# Nanobody variants against the putative mRNA interferase YoeB

Target, YoeB: MYTLYYTHDAKKDFKKIIKSNHKEICLQLLDLITQNPFQTPPPYKKLLGEHVGMYSRRINIQHRLFYEVDEKNKRIKILRMWNHYYDN

Starting nanobody (VHH): QWQLVESGGGLVQAGGSLRLSCTASGFSLWMYPMGWYRQTAGNEREWVAFIYLVDGTKYADSVKGRFTISRDNAKNTVYLQMNSLKPEDTAVYYCAAKGGFESSDIPDSIYWGQGTPVTVSS

The site on YoeB combines the N-terminal strand (Thr3 to Tyr6) with helical surface that includes Lys11, Phe14, Leu27 and Asp31. In the starting nanobody, Trp30 and Met31 of CDR1 lie against target Phe14. CDR2 residues 52 to 54 surround target Asp31, and CDR3 pairs with the strand through backbone hydrogen bonds.

All structures here are predicted, and each outcome comes from comparing computed interfaces, with nothing measured. Mutations are always in the nanobody, and numbering is sequential along each chain, not an antibody scheme.

1. Tyr52→Asp/Phe101→Tyr lowers predicted affinity relative to the starting design. Tyr52 originally rests against target Met1, Asp31 and Gln35, and Phe101 against target Tyr6 and Lys11. The variant cannot be placed reliably. An aspartate beside target Asp31 may be repelled, but the two mutations are not tested separately.

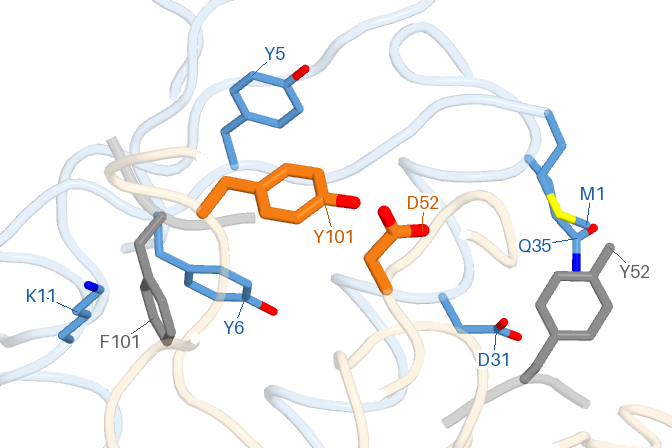
Tyr52→Asp/Phe101→Tyr, with old side chains gray, new ones orange and target residues, including Met1, Tyr6, Lys11 and Asp31, blue. Only one of the repeated predictions is pictured each time, with dashes for its possible hydrogen bonds; only those that persist from model to model count as bonds in the text.

2. Gly100→Lys/Glu102→Ala is expected to hurt binding. In the starting design both positions hydrogen-bond to the target strand's backbone, and Glu102 forms a salt bridge with target Lys77. No dependable binding geometry emerges. Removing an acid and adding a base plausibly suits this lysine-bearing surface poorly.

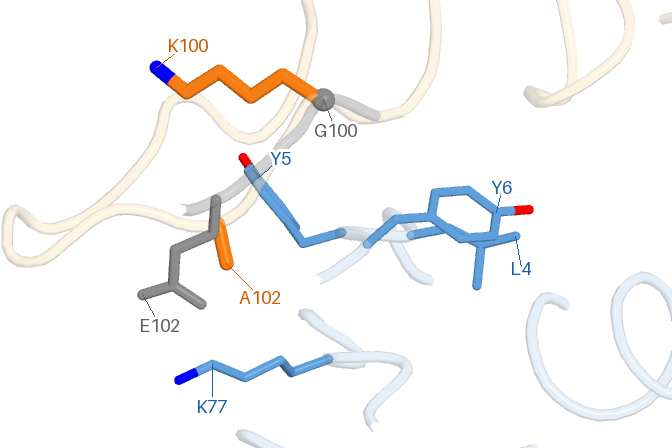
Gly100→Lys/Glu102→Ala beside target Leu4, Tyr5, Tyr6 and Lys77.

3. With Gly99→Asp/Phe101→Gln, computed binding goes down from the start. Gly99 only grazes target Thr3 and Leu4, while Phe101 meets target Tyr6 and Lys11. The new contacts are uncertain, though a side chain at 99 might disturb the loop's approach to the strand.

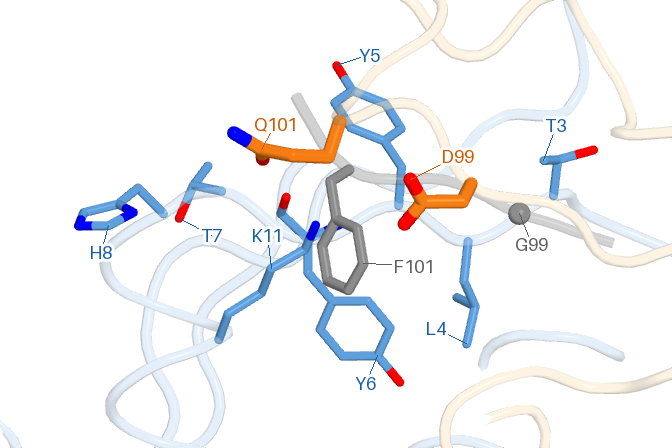
Gly99→Asp/Phe101→Gln with target Thr3 to His8 and Lys11.

4. Predicted affinity decreases with Met31→Val/Gly100→Trp. Met31 lies against target Tyr6 and Phe14 in the starting design, and Gly100 pairs with the backbone of target Leu4 and Tyr6. Valine may lack the reach, or tryptophan may crowd the strand, but the modelled complex is too uncertain to tell.

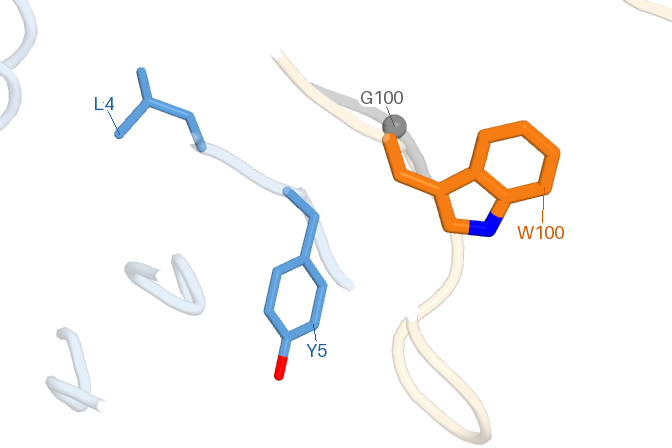
Gly100→Trp next to target Leu4 and Tyr5.

5. Pro33→Asn/Leu53→Ile has lower predicted affinity than the start. Pro33 brushes target Leu4 and Thr34, and Leu53 sits against target Leu27, Leu30 and Asp31. The variant has no trustworthy placement. Losing proline's rigidity or moving the branch point at 53 could impair the fit.

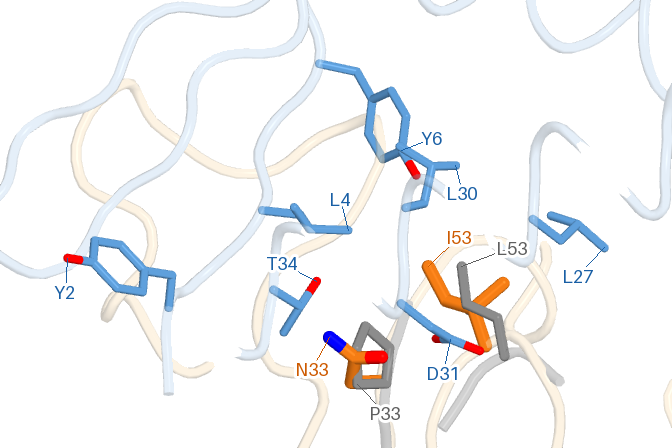
Pro33→Asn/Leu53→Ile laid onto the earlier design's pose, near target Leu4, Leu27, Leu30, Asp31 and Thr34.

6. Tyr32→Phe/Gly99→Leu is expected to hurt, leaving the start as the best design so far. Tyr32, which contacts target Tyr6, loses its hydroxyl, and position 99 gains bulk near target Thr3 and Leu4. Without a reliable model of the complex, the cause stays open.

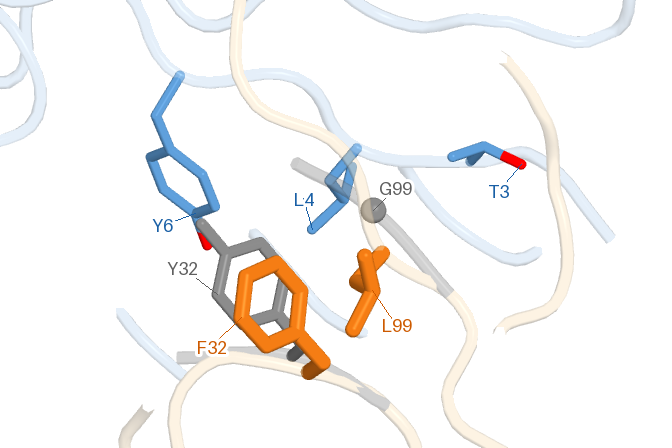
Tyr32→Phe/Gly99→Leu with target Thr3, Leu4 and Tyr6.

7. With Tyr52→Leu/Val54→Ala, predicted affinity is much higher, and both mutations are carried forward. Leu52 keeps contact with target Met1 and Asp31 but leaves Gln35, which now hydrogen-bonds to nanobody Lys58. Ala54 preserves valine's packing against target Leu27 and Gln28 and its backbone bond to Asp31. The smaller pair may let CDR2 settle better against the helix, although some contacts elsewhere are lost and neither mutation can be credited alone.

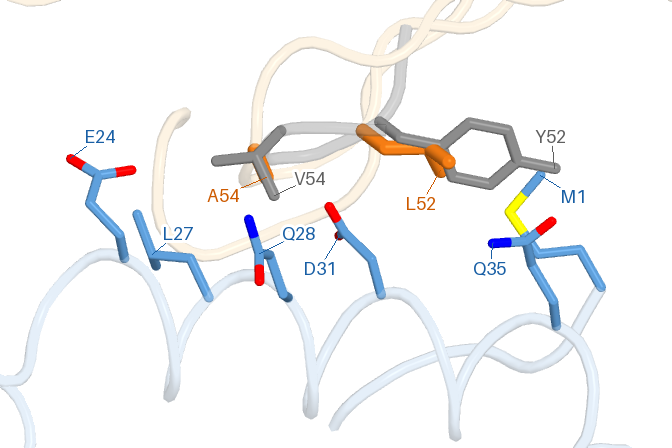
Tyr52→Leu/Val54→Ala among target Met1, Leu27, Gln28, Asp31 and Gln35.

8. Tyr32→Ala/Gly100→Glu sends computed binding sharply down from variant 7. Tyr32 covers target Leu4 and Tyr6, whereas alanine makes no lasting contact, and neighbouring nanobody Pro33 also loses its packing. Glu100 keeps the backbone bond to target Leu4, adds one to Tyr6 and touches Tyr5. The missing aromatic ring therefore seems the likelier cause.

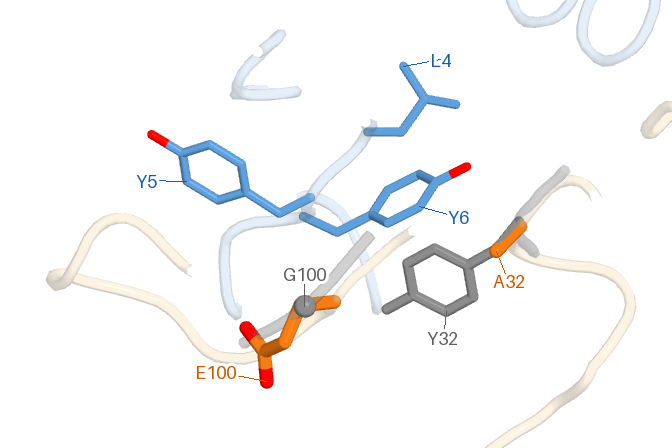
Tyr32→Ala/Gly100→Glu along target Leu4, Tyr5 and Tyr6.

9. Leu53→Arg/Glu102→Asn decreases predicted affinity. Arginine retains leucine's contacts with target Leu27 and Leu30, adding a salt bridge to Asp31 and hydrogen bonds to Tyr6 and Thr34. Position 102 gives up target Thr7 and the His8 backbone, and only skims Tyr5. That loss, reduced CDR1 packing or the cost of burying a charge may outweigh the new bonds.

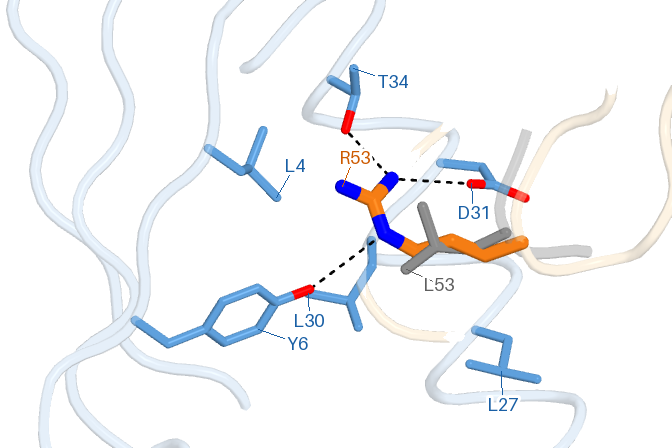
Leu53→Arg with target Tyr6, Leu27, Leu30, Asp31 and Thr34.

10. Gly100→Ala/Asp108→Gly leaves computed binding about level, and variant 7 remains the best design so far. Position 100 loses its backbone bond to target Leu4. Position 108 trades a marginal contact with target Arg75 for a backbone hydrogen bond to Thr3. The two effects may cancel.

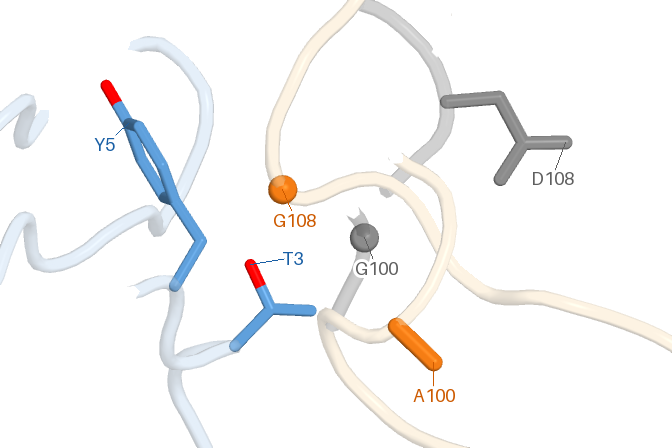
Gly100→Ala/Asp108→Gly near target Thr3 and Tyr5, with the old binder laid onto the new pose.

11. Predicted affinity is much lower with Leu53→Val/Ser109→Arg. Valine still meets target Leu27 and keeps the backbone bond to Asp31, but no longer reaches Leu30. Position 109 makes only glancing contacts before and after. Although CDR3 gains contacts elsewhere, the shorter side chain at 53 may leave a hydrophobic patch underfilled.

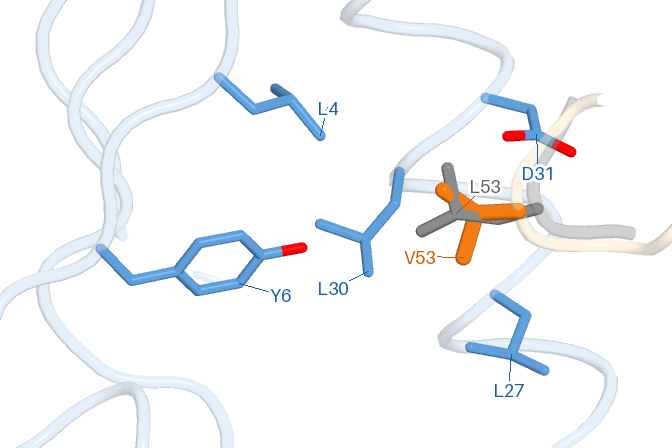
Leu53→Val facing target Leu4, Tyr6, Leu27, Leu30 and Asp31.

12. Trp30→Ser/Met31→Ser is expected to hurt considerably. In variant 7, Trp30 leans on target Ile18 and Met31 on target Tyr6 and Phe14. The serine pair yields no convincing bound arrangement, probably because two small polar side chains cannot cover this nonpolar surface.

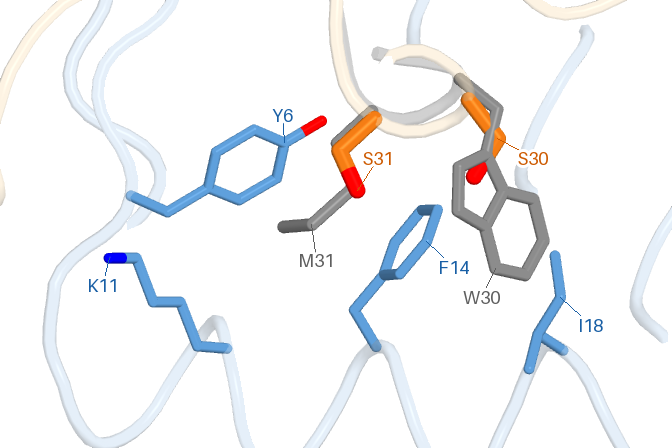
Trp30→Ser/Met31→Ser with target Tyr6, Lys11, Phe14 and Ile18.

13. Asp55→Gly/Phe101→Asp increases predicted affinity over variant 7, and both mutations are kept. Phe101 by now only brushes target Tyr5, whereas Asp101 forms a salt bridge with target Lys11. Nanobody Glu102 also gains one with target Lys77. Position 55 stays at the fringe of target Asp31. Charge pairing is a plausible explanation, though removing an acid near Asp31 could also contribute.

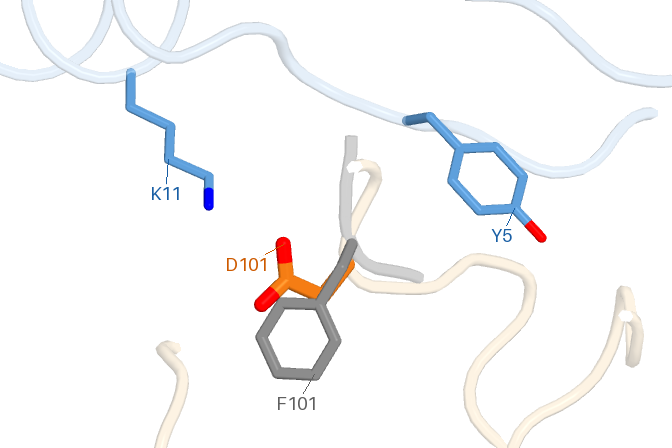
Phe101→Asp beside target Tyr5 and Lys11.

14. With Gly99→His/Ser109→Glu, computed binding goes down steeply from variant 13. Histidine, like glycine, hardly engages target Thr3 and Leu4, and Glu109 loses serine's contact with Thr3. Nanobody Pro33 and Leu53 come away from target Leu4, and Leu52 from target Met1. These scattered losses suggest a shift in how the nanobody sits.

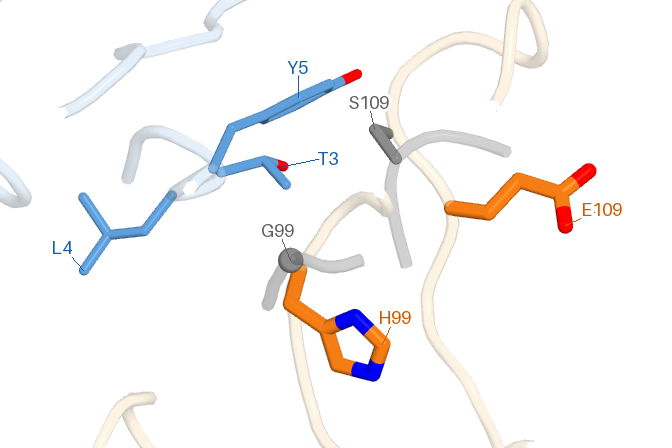
Gly99→His/Ser109→Glu along target Thr3, Leu4 and Tyr5.

15. Lys98→His/Ser109→Gly is expected to help, and replaces variant 13 as the best design so far. His98 keeps the backbone bond to target Leu4 but drops lysine's contacts with Met1 and Thr3, and Gly109 scarcely reaches Thr3. Nanobody Gly100 gains a backbone bond to target Tyr6, and Asp101 now packs against target Lys11. Nanobody Glu102 exchanges contacts with target Thr7 and Lys77 for a backbone bond to Tyr5. CDR3 may thus align better with the strand.

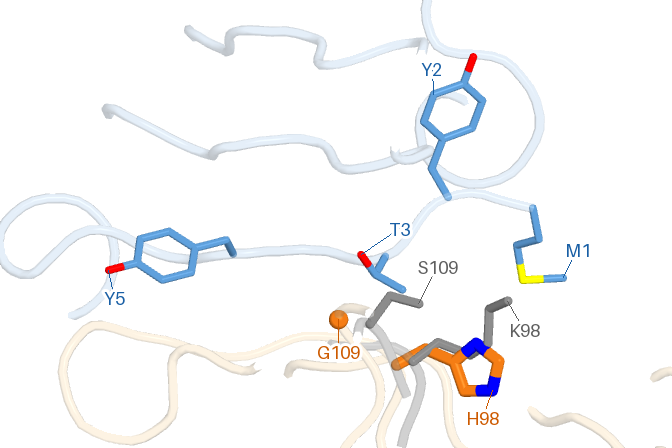
Lys98→His/Ser109→Gly with target Met1, Tyr2, Thr3 and Tyr5.

16. Met31→Trp/Ala54→Ile gives lower predicted affinity than variant 15. Both larger residues keep the old contacts, with Trp31 also reaching target Lys11 and Lys15, and Ile54 target Glu24. Meanwhile nanobody Leu53 leaves target Leu4, and Glu102 loses its bond to target Tyr5. The contacts do not clearly explain the result, though added bulk may displace the loops.

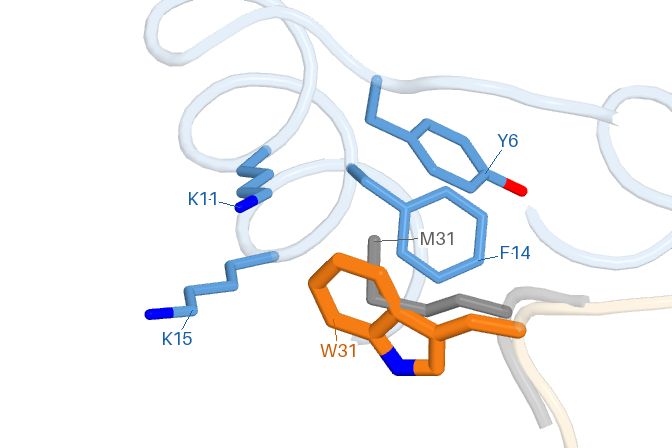
Met31→Trp among target Tyr6, Lys11, Phe14 and Lys15.

The best design overall is variant 15, with predicted affinity far above the start. It carries Tyr52→Leu/Val54→Ala/Asp55→Gly/Lys98→His/Phe101→Asp/Ser109→Gly.

Final nanobody: QWQLVESGGGLVQAGGSLRLSCTASGFSLWMYPMGWYRQTAGNEREWVAFILLAGGTKYADSVKGRFTISRDNAKNTVYLQMNSLKPEDTAVYYCAAHGGDESSDIPDGIYWGQGTPVTVSS

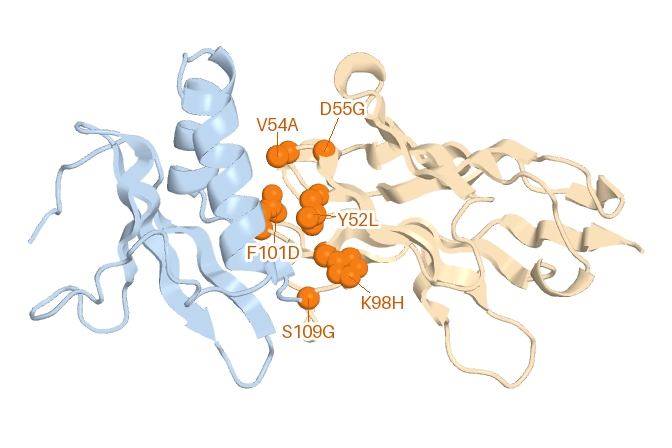
The final complex, with YoeB pale blue, the nanobody pale orange and side chains that differ from the start as orange spheres.

Against YoeB, the predictions favor well-fitted hydrophobic side chains in CDR1 and CDR2. Nanobody Trp30, Met31, Tyr32 and Pro33 together cover target Leu4, Tyr6, Phe14 and Ile18, while Phe50 and Leu52 meet target Met1. Position 53 favors leucine, long enough to reach target Leu30, and 54 a small residue such as alanine, with both backbones bonding to target Asp31.

In CDR3, the predictions favor backbone pairing from positions 98 and 100 to target Leu4 and Tyr6, with glycine retained at 99. They also favor acids facing the target's basic residues: Asp101 and Glu102 at target Lys11, and Asp105 at target Arg75.

They disfavor shrinking the CDR1 hydrophobic residues, shortening or charging position 53, placing an acid at 52, and enlarging 31 and 54 together. Because every variant changes two residues, these single-position preferences remain inferences.